Designing a nanobody against an N-acetyltransferase domain-containing protein

The surface this nanobody covers is made mostly of helices and loops, with a small contribution from a strand. It belongs to an N-acetyltransferase domain-containing protein, and the sequence shown may be just one domain of that protein.

Target sequence: MSDVSAVEIVPFSIEHKQAFRDLNVEWISKYFKMEESDYKSLDHPQEYILDKGGYIAMALIDRKAVGSCALIKMAQDGNYEVAKMGVDPSIHGQGIGKQLGIHVINKAKELGATRLYIESNRILVPAVSLYKKLGFQEVSGIESPYERCDIQMEMILV

Starting nanobody (VHH, 122 residues): EVQLVESGGGLVQPGGSLTLSCAASGFVSSIYIAAWYRQAPGKKRELVAGIVDPRGTEYMDSVKGRFTISRDNAKNSVYLQMNSLRAEDTAVYYCAALIKLRGLSGNAKQYWGQGTLVTVSS

Predicted starting complex, target first:
Amino acid sequence: MSDVSAVEIVPFSIEHKQAFRDLNVEWISKYFKMEESDYKSLDHPQEYILDKGGYIAMALIDRKAVGSCALIKMAQDGNYEVAKMGVDPSIHGQGIGKQLGIHVINKAKELGATRLYIESNRILVPAVSLYKKLGFQEVSGIESPYERCDIQMEMILV
Amino acid sequence: EVQLVESGGGLVQPGGSLTLSCAASGFVSSIYIAAWYRQAPGKKRELVAGIVDPRGTEYMDSVKGRFTISRDNAKNSVYLQMNSLRAEDTAVYYCAALIKLRGLSGNAKQYWGQGTLVTVSS
Repeated sequence: MSDVSAVEIVPFSIEHKQAFRDLNVEWISKYFKMEESDYKSLDHPQEYILDKGGYIAMALIDRKAVGSCALIKMAQDGNYEVAKMGVDPSIHGQGIGKQLGIHVINKAKELGATRLYIESNRILVPAVSLYKKLGFQEVSGIESPYERCDIQMEMILV
Repeated sequence: EVQLVESGGGLVQPGGSLTLSCAASGFVSSIYIAAWYRQAPGKKRELVAGIVDPRGTEYMDSVKGRFTISRDNAKNSVYLQMNSLRAEDTAVYYCAALIKLRGLSGNAKQYWGQGTLVTVSS
């Protein structure tokens, strides 16, 4: 007998590919339009995230993927983007986004990151609220490849 | 087209209360997300409170317990009840919403109001 309510966070593997895509397409296509960088990351996560030295966390409940969050290594040494945070909307109120956020921040420290970066949109209230609570602060003057981006945030790691 | 119209701003003494309203015009089918942002002179626009179907509400830490966001779907309206107001709450308050229009296919669109000034001063 097992407790089916426990959340487990694991590294991405190939059996999670469809779930990773579906979790993020859900919010992107509901609120915005899919952009070129979304197709690259979500359709080819091995090539565009993992092979470049990034990381993907999957949140599981009862072995079912209910959330994801990625670290994408940026060109500047020590910089990683936190991206593709997607949580199954039916699992609201269980803190899965917070757990994924804490997990990828700790993973970034293990990878030697000195700076985390986020692109988001102000209308995504839960995301903006979560990132501020995690210690991200808004920055300005940065060009974004995403049309949907209207807020950029960073966290400096020691 | 859809317009978001804020009202309820004004001059109030510290410790006072105001209710901000934001009404969406047009053929609204759904409001997926509604939020209040504020901007004080010389500062960045910051999230004050938000309500997300069906997830619930979010508040910035400095207003939690003093402000309450709510909505009335029948009136396509969003409210911000502000109690125990402080001088640092002085700002222009903006309503934002992600709205799906009735009778149109396609994605929801985001809209921003013009802002309503709240001044907290003795």

Residues are numbered sequentially along each chain, with no antibody numbering scheme. On the target, the site includes helical S29, K30 and Y31 and the adjoining F32, a loop from N121 to L124, and a helix bearing V125, P126, S129 and K133. E138 lies in another loop and D150 in a strand.

All structures here are computer models, and every effect on binding is predicted from them rather than measured. Each candidate makes one replacement in the nanobody and is compared with the parent sequence, meaning the best design up to that point.

Problem. What does N107Y, which puts an aromatic ring into CDR3, do to the starting design?

Solution. It is predicted to be harmful. N107 hydrogen-bonds to the backbone of target F32, whereas tyrosine only grazes target S29, K30 and F32. The ring seems to add bulk without finding a place to settle, and the parent sequence stands.

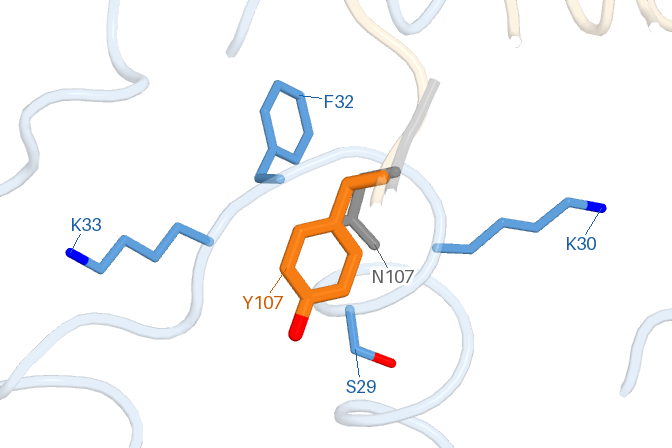
N107Y is shown with the old side chain in gray, the new one in orange, and target S29, K30, F32 and K33 in blue. Dashes in these pictures mark polar contacts in a single prediction; the text goes by what most predictions agree on, which may be fewer bonds.

Problem. Y59F removes a hydroxyl group in CDR2. How does this candidate fare?

Solution. The replacement is predicted to be harmless, but it brings no gain and is not kept. Y59 only brushes target K133, and phenylalanine has no lasting contact, so the hydroxyl probably matters little to the interface.

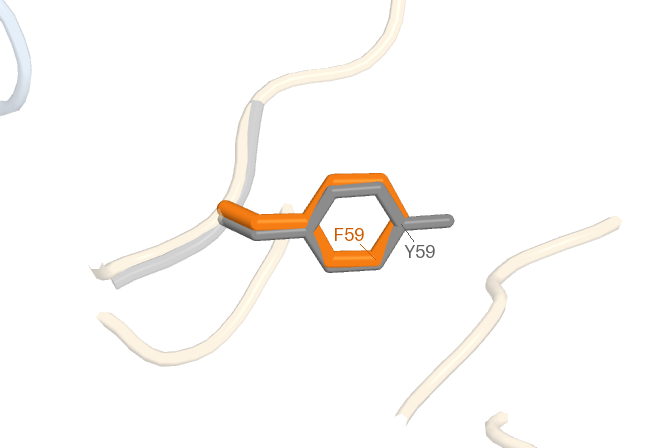
Y59F is shown with no target residue near enough to draw.

Problem. What follows when V52I lengthens a CDR2 side chain by one carbon?

Solution. This is predicted to diminish binding. Valine rests against target P126, and isoleucine reaches target V125 as well. The added contact does not explain the loss, though crowding against the helix is one possibility. V52 stays.

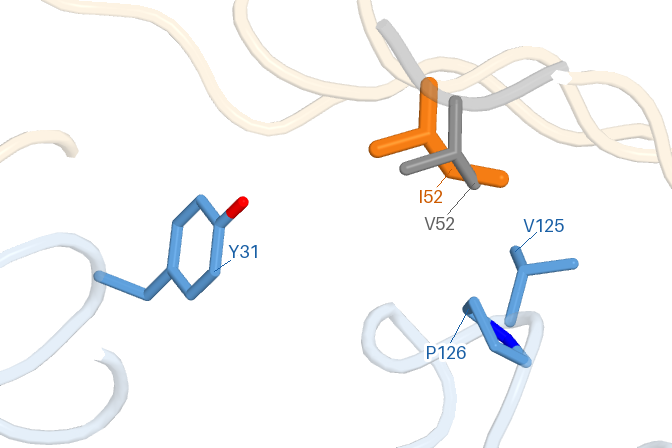
V52I appears beside target Y31, V125 and P126.

Problem. R55K exchanges one positive side chain for another in CDR2. What is the effect?

Solution. The exchange is computed to be about neutral. Arginine lies against target H92 and P126, and its backbone hydrogen-bonds to H92. Lysine retains only the packing with H92, which suggests the other contacts are dispensable. The parent sequence keeps R55.

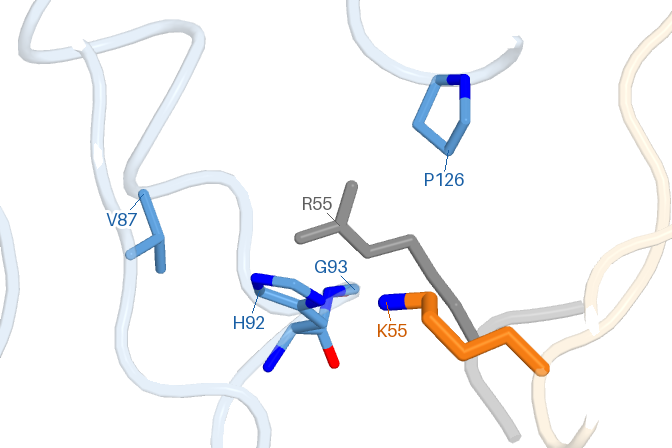
R55K is drawn with target V87, H92, G93 and P126.

Problem. How does the design respond to L98I, which moves a side-chain branch in CDR3?

Solution. It is predicted to be very harmful. Leucine sits against the ring of target Y31, while the isoleucine candidate cannot be placed reliably on the target. The two residues are the same size and both hydrophobic, so shape is the likely cause: branching next to the backbone may spoil the fit or disturb the loop. L98 remains.

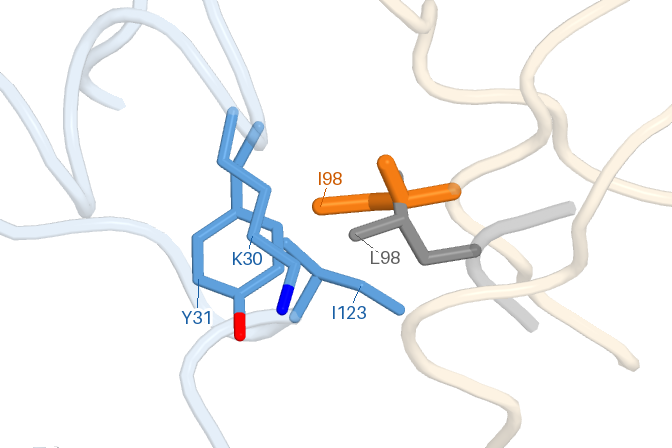
L98I is seen with target K30, Y31 and I123.

Problem. What happens when N107G removes a CDR3 side chain altogether?

Solution. The replacement is predicted to boost binding, and this candidate becomes the parent sequence. The asparagine's hydrogen bond to the backbone of target F32 disappears and glycine forms no stable contact, so contacts do not account for the gain. Glycine allows backbone angles that other residues disfavor, which may let the loop relax.

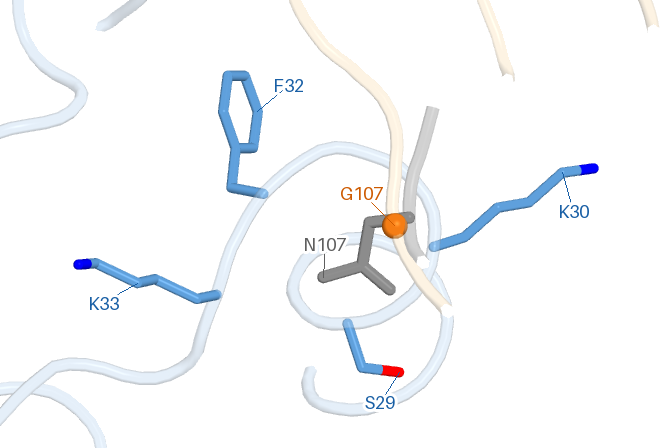
N107G is shown near target S29, K30, F32 and K33.

Problem. Q110K brings a positive charge into CDR3. How does it compare with the new parent sequence?

Solution. It is computed to be strongly unfavorable and is dropped. Glutamine hydrogen-bonds to target N121 and D150 and leans on I123. With lysine, no dependable binding arrangement emerges. A salt bridge to D150 might seem plausible, but the cost of placing a charge beside hydrophobic I123 may be too high.

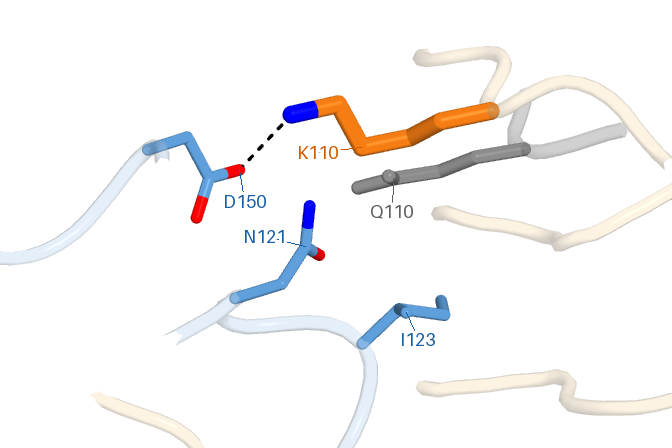
Q110K appears with target N121, I123 and D150.

Problem. What about Q110V, a short hydrophobic residue at the same position?

Solution. Valine is predicted to be helpful, and V110 joins G107 in the parent sequence. It gives up the hydrogen bonds to target N121 and D150 but still packs against I123. Together with the lysine result, this suggests that a compact nonpolar fit matters most here. Polar groups must shed water to bond with each other, so their net benefit can be small.

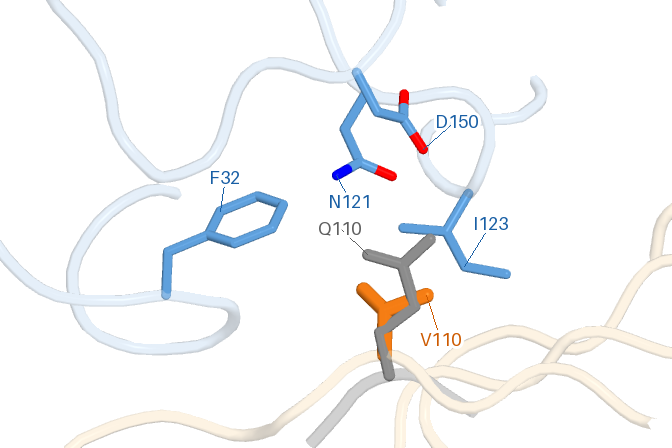
Q110V is drawn among target F32, N121, I123 and D150.

Problem. E58Q removes a negative charge in CDR2 while roughly preserving shape. What is the outcome?

Solution. The replacement is predicted to diminish binding sharply, so E58 stays. Both residues touch target V125 and hydrogen-bond to S129, and glutamine also reaches P126, which leaves the loss unexplained by contacts. Charge may be the reason: E58 forms a salt bridge with target K133 in the starting model, although that bridge is not seen in the current parent sequence.

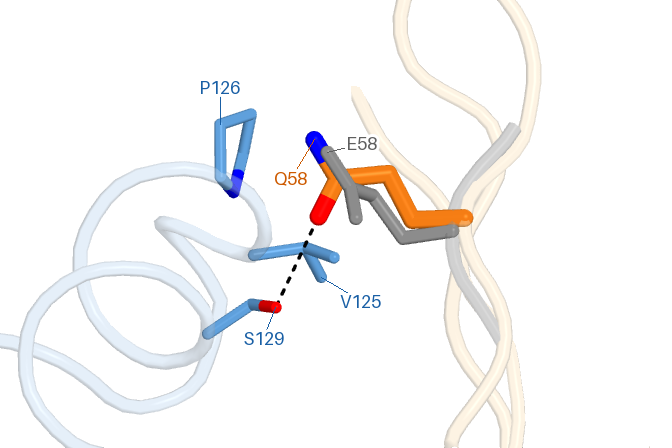
E58Q is shown with target V125, P126 and S129.

Problem. How does an aromatic residue fare in CDR2 with R55Y?

Solution. This candidate is computed to be unfavorable and is set aside. Arginine now contacts target H92 and P126, whereas tyrosine lies against P89 and H92 and bonds to H92 through its backbone. Lysine also loses P126 without penalty, so a positive charge or a flexible chain is more likely what tyrosine lacks.

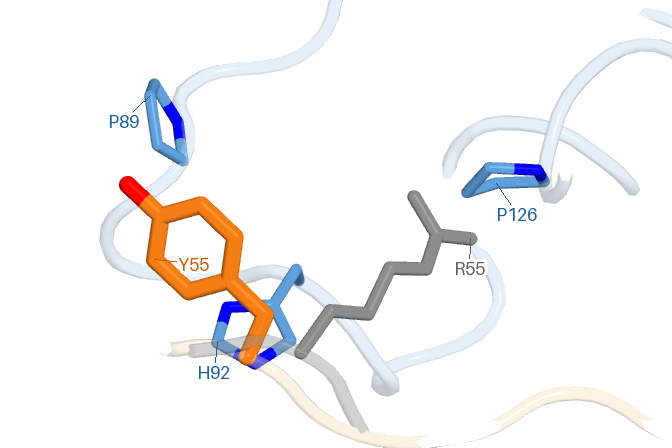
R55Y appears alongside target P89, H92 and P126.

Problem. What does A97W do near the start of CDR3?

Solution. Tryptophan is predicted to be severely harmful. Alanine makes only glancing contact with target I123, and the candidate has no trustworthy modelled position on the target. There is probably no room for the double ring, and A97 is retained.

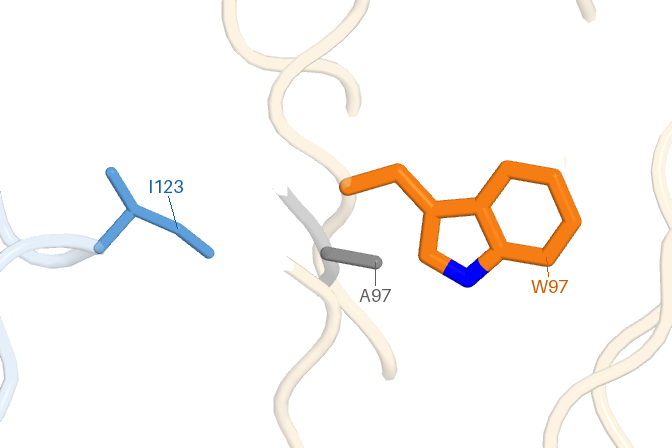
A97W is drawn next to target I123.

Problem. G107M places a long, flexible side chain in CDR3. What is the result?

Solution. Methionine is predicted to diminish binding, so glycine stays. G107 skims target S29, K30 and F32, while methionine holds no consistent contact. Elsewhere, binder R55 gains a hydrogen bond to target H92, and binder K64 comes near the similarly charged target K133. Given the asparagine and tyrosine results, position 107 seems to favor backbone freedom over the side chains tried.

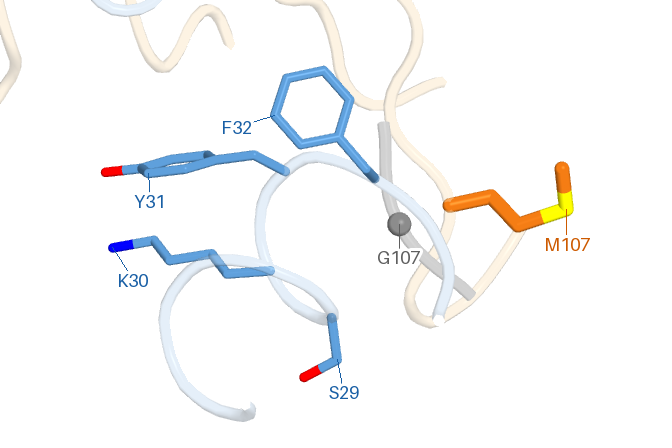
G107M is seen with target S29, K30, Y31 and F32.

Problem. How does G50K, which adds a charged side chain in CDR2, affect the design?

Solution. The effect is computed to be highly unfavorable, and the parent sequence is unchanged. Glycine just reaches target V125, and with lysine the model finds no convincing complex. Either the length or the charge could be at fault beside this hydrophobic residue.

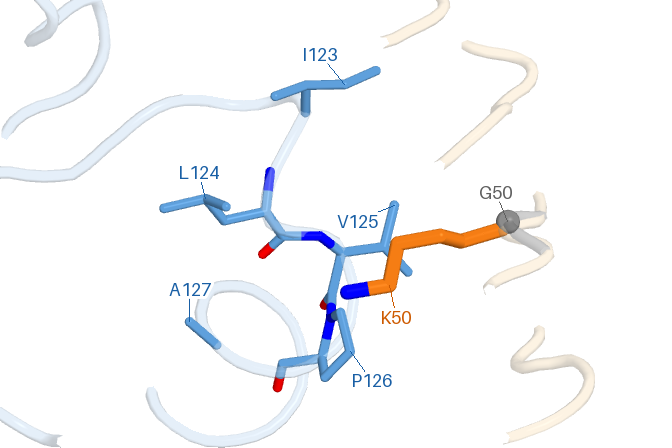
G50K, laid onto the pose of the parent sequence, is shown with target I123, L124, V125, P126 and A127.

Problem. A96F trades a methyl side chain for an aromatic one at the base of CDR3. What follows?

Solution. It is predicted to diminish binding greatly and is not adopted. Alanine lightly touches target I123, and the placement of the phenylalanine candidate is uncertain. As at neighboring position 97, bulk may disrupt either the interface or the nanobody's own packing.

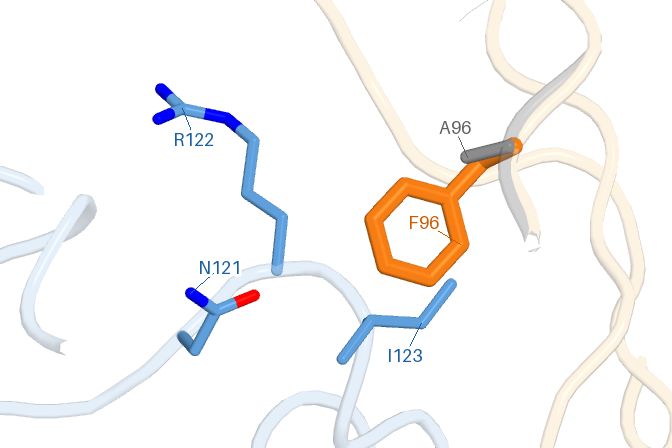
A96F, superimposed on the pose of the parent sequence, appears with target N121, R122 and I123.

Problem. What does G50Y, an uncharged ring in CDR2, produce?

Solution. Tyrosine is predicted to be very harmful, so G50 remains. In place of glycine's faint contact with target V125, there is no reliable modelled interface. Since both lysine and tyrosine fare badly, size is a likelier explanation than charge alone.

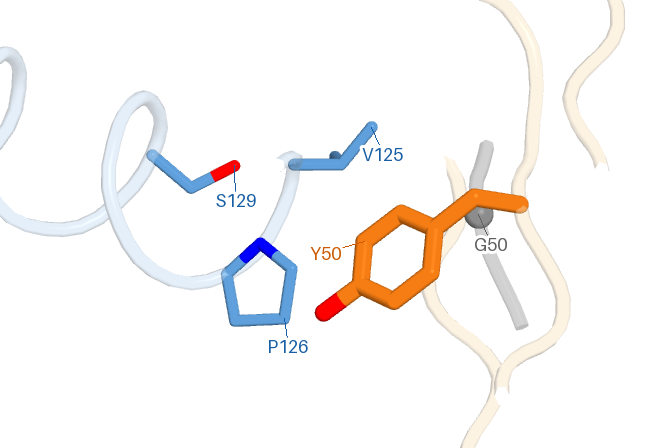
G50Y is drawn with target V125, P126 and S129.

Problem. A108G removes a methyl group in CDR3. How does this candidate compare?

Solution. It is predicted to boost binding and is carried forward. Alanine only brushes target K30 and Y31, whereas G108 forms a backbone-to-backbone hydrogen bond with Y31. Binder G107 gains a similar bond with target S29. The adjacent glycines plausibly let the loop bring its main chain close to the end of the target helix.

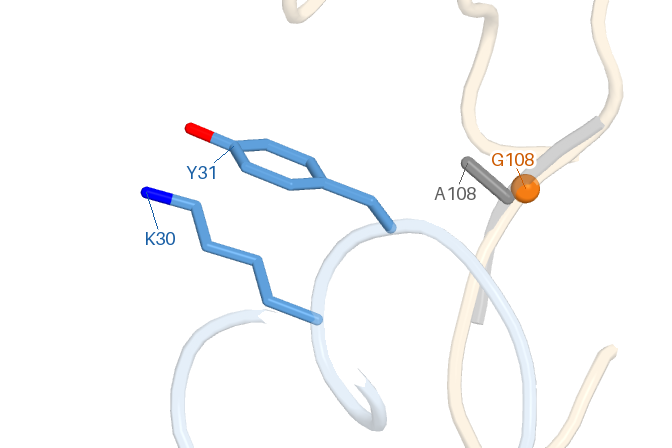
A108G is shown beside target K30 and Y31.

The best design overall is N107G+A108G+Q110V. It is predicted to bind far better than the starting nanobody, and its interface is modelled with confidence.

Final sequence: EVQLVESGGGLVQPGGSLTLSCAASGFVSSIYIAAWYRQAPGKKRELVAGIVDPRGTEYMDSVKGRFTISRDNAKNSVYLQMNSLRAEDTAVYYCAALIKLRGLSGGGKVYWGQGTLVTVSS

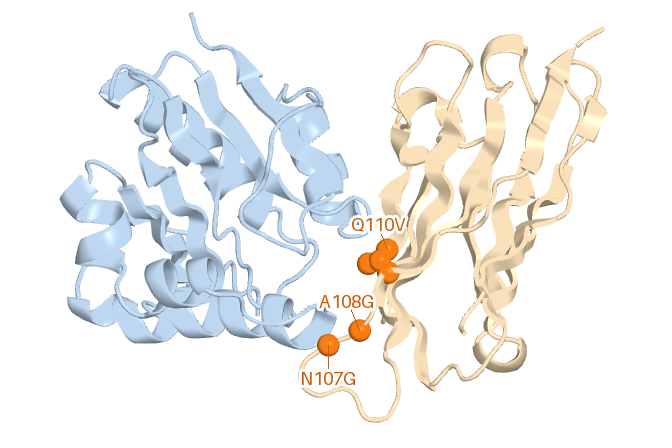
The whole final complex shows the target in pale blue and the binder in pale orange, with orange spheres marking N107G+A108G+Q110V.

Against this target, the predictions favor a binder that covers Y31, I123, V125 and P126 with well-fitted nonpolar side chains. Binder Y32, I33 and L98 meet target Y31, while I33, L98 and V110 meet target I123. Binder L47 and V52 cover target V125 and P126. In the framework, Y37 and W112 hold target R122 and K44 engages target E138, although no replacement tests these positions.

Among the residues tried, the predictions prefer leucine at binder position 98, valine at 52 and 110, and glutamate at 58, facing target S129. Either arginine or lysine serves at 55. Glycines are favored at 107 and 108, where the binder's backbone bonds to that of target S29 and Y31. The changes to avoid are large side chains at 50, 96, 97 and 107, isoleucine at 52 or 98, tyrosine at 55, lysine at 110, and loss of the negative charge at 58.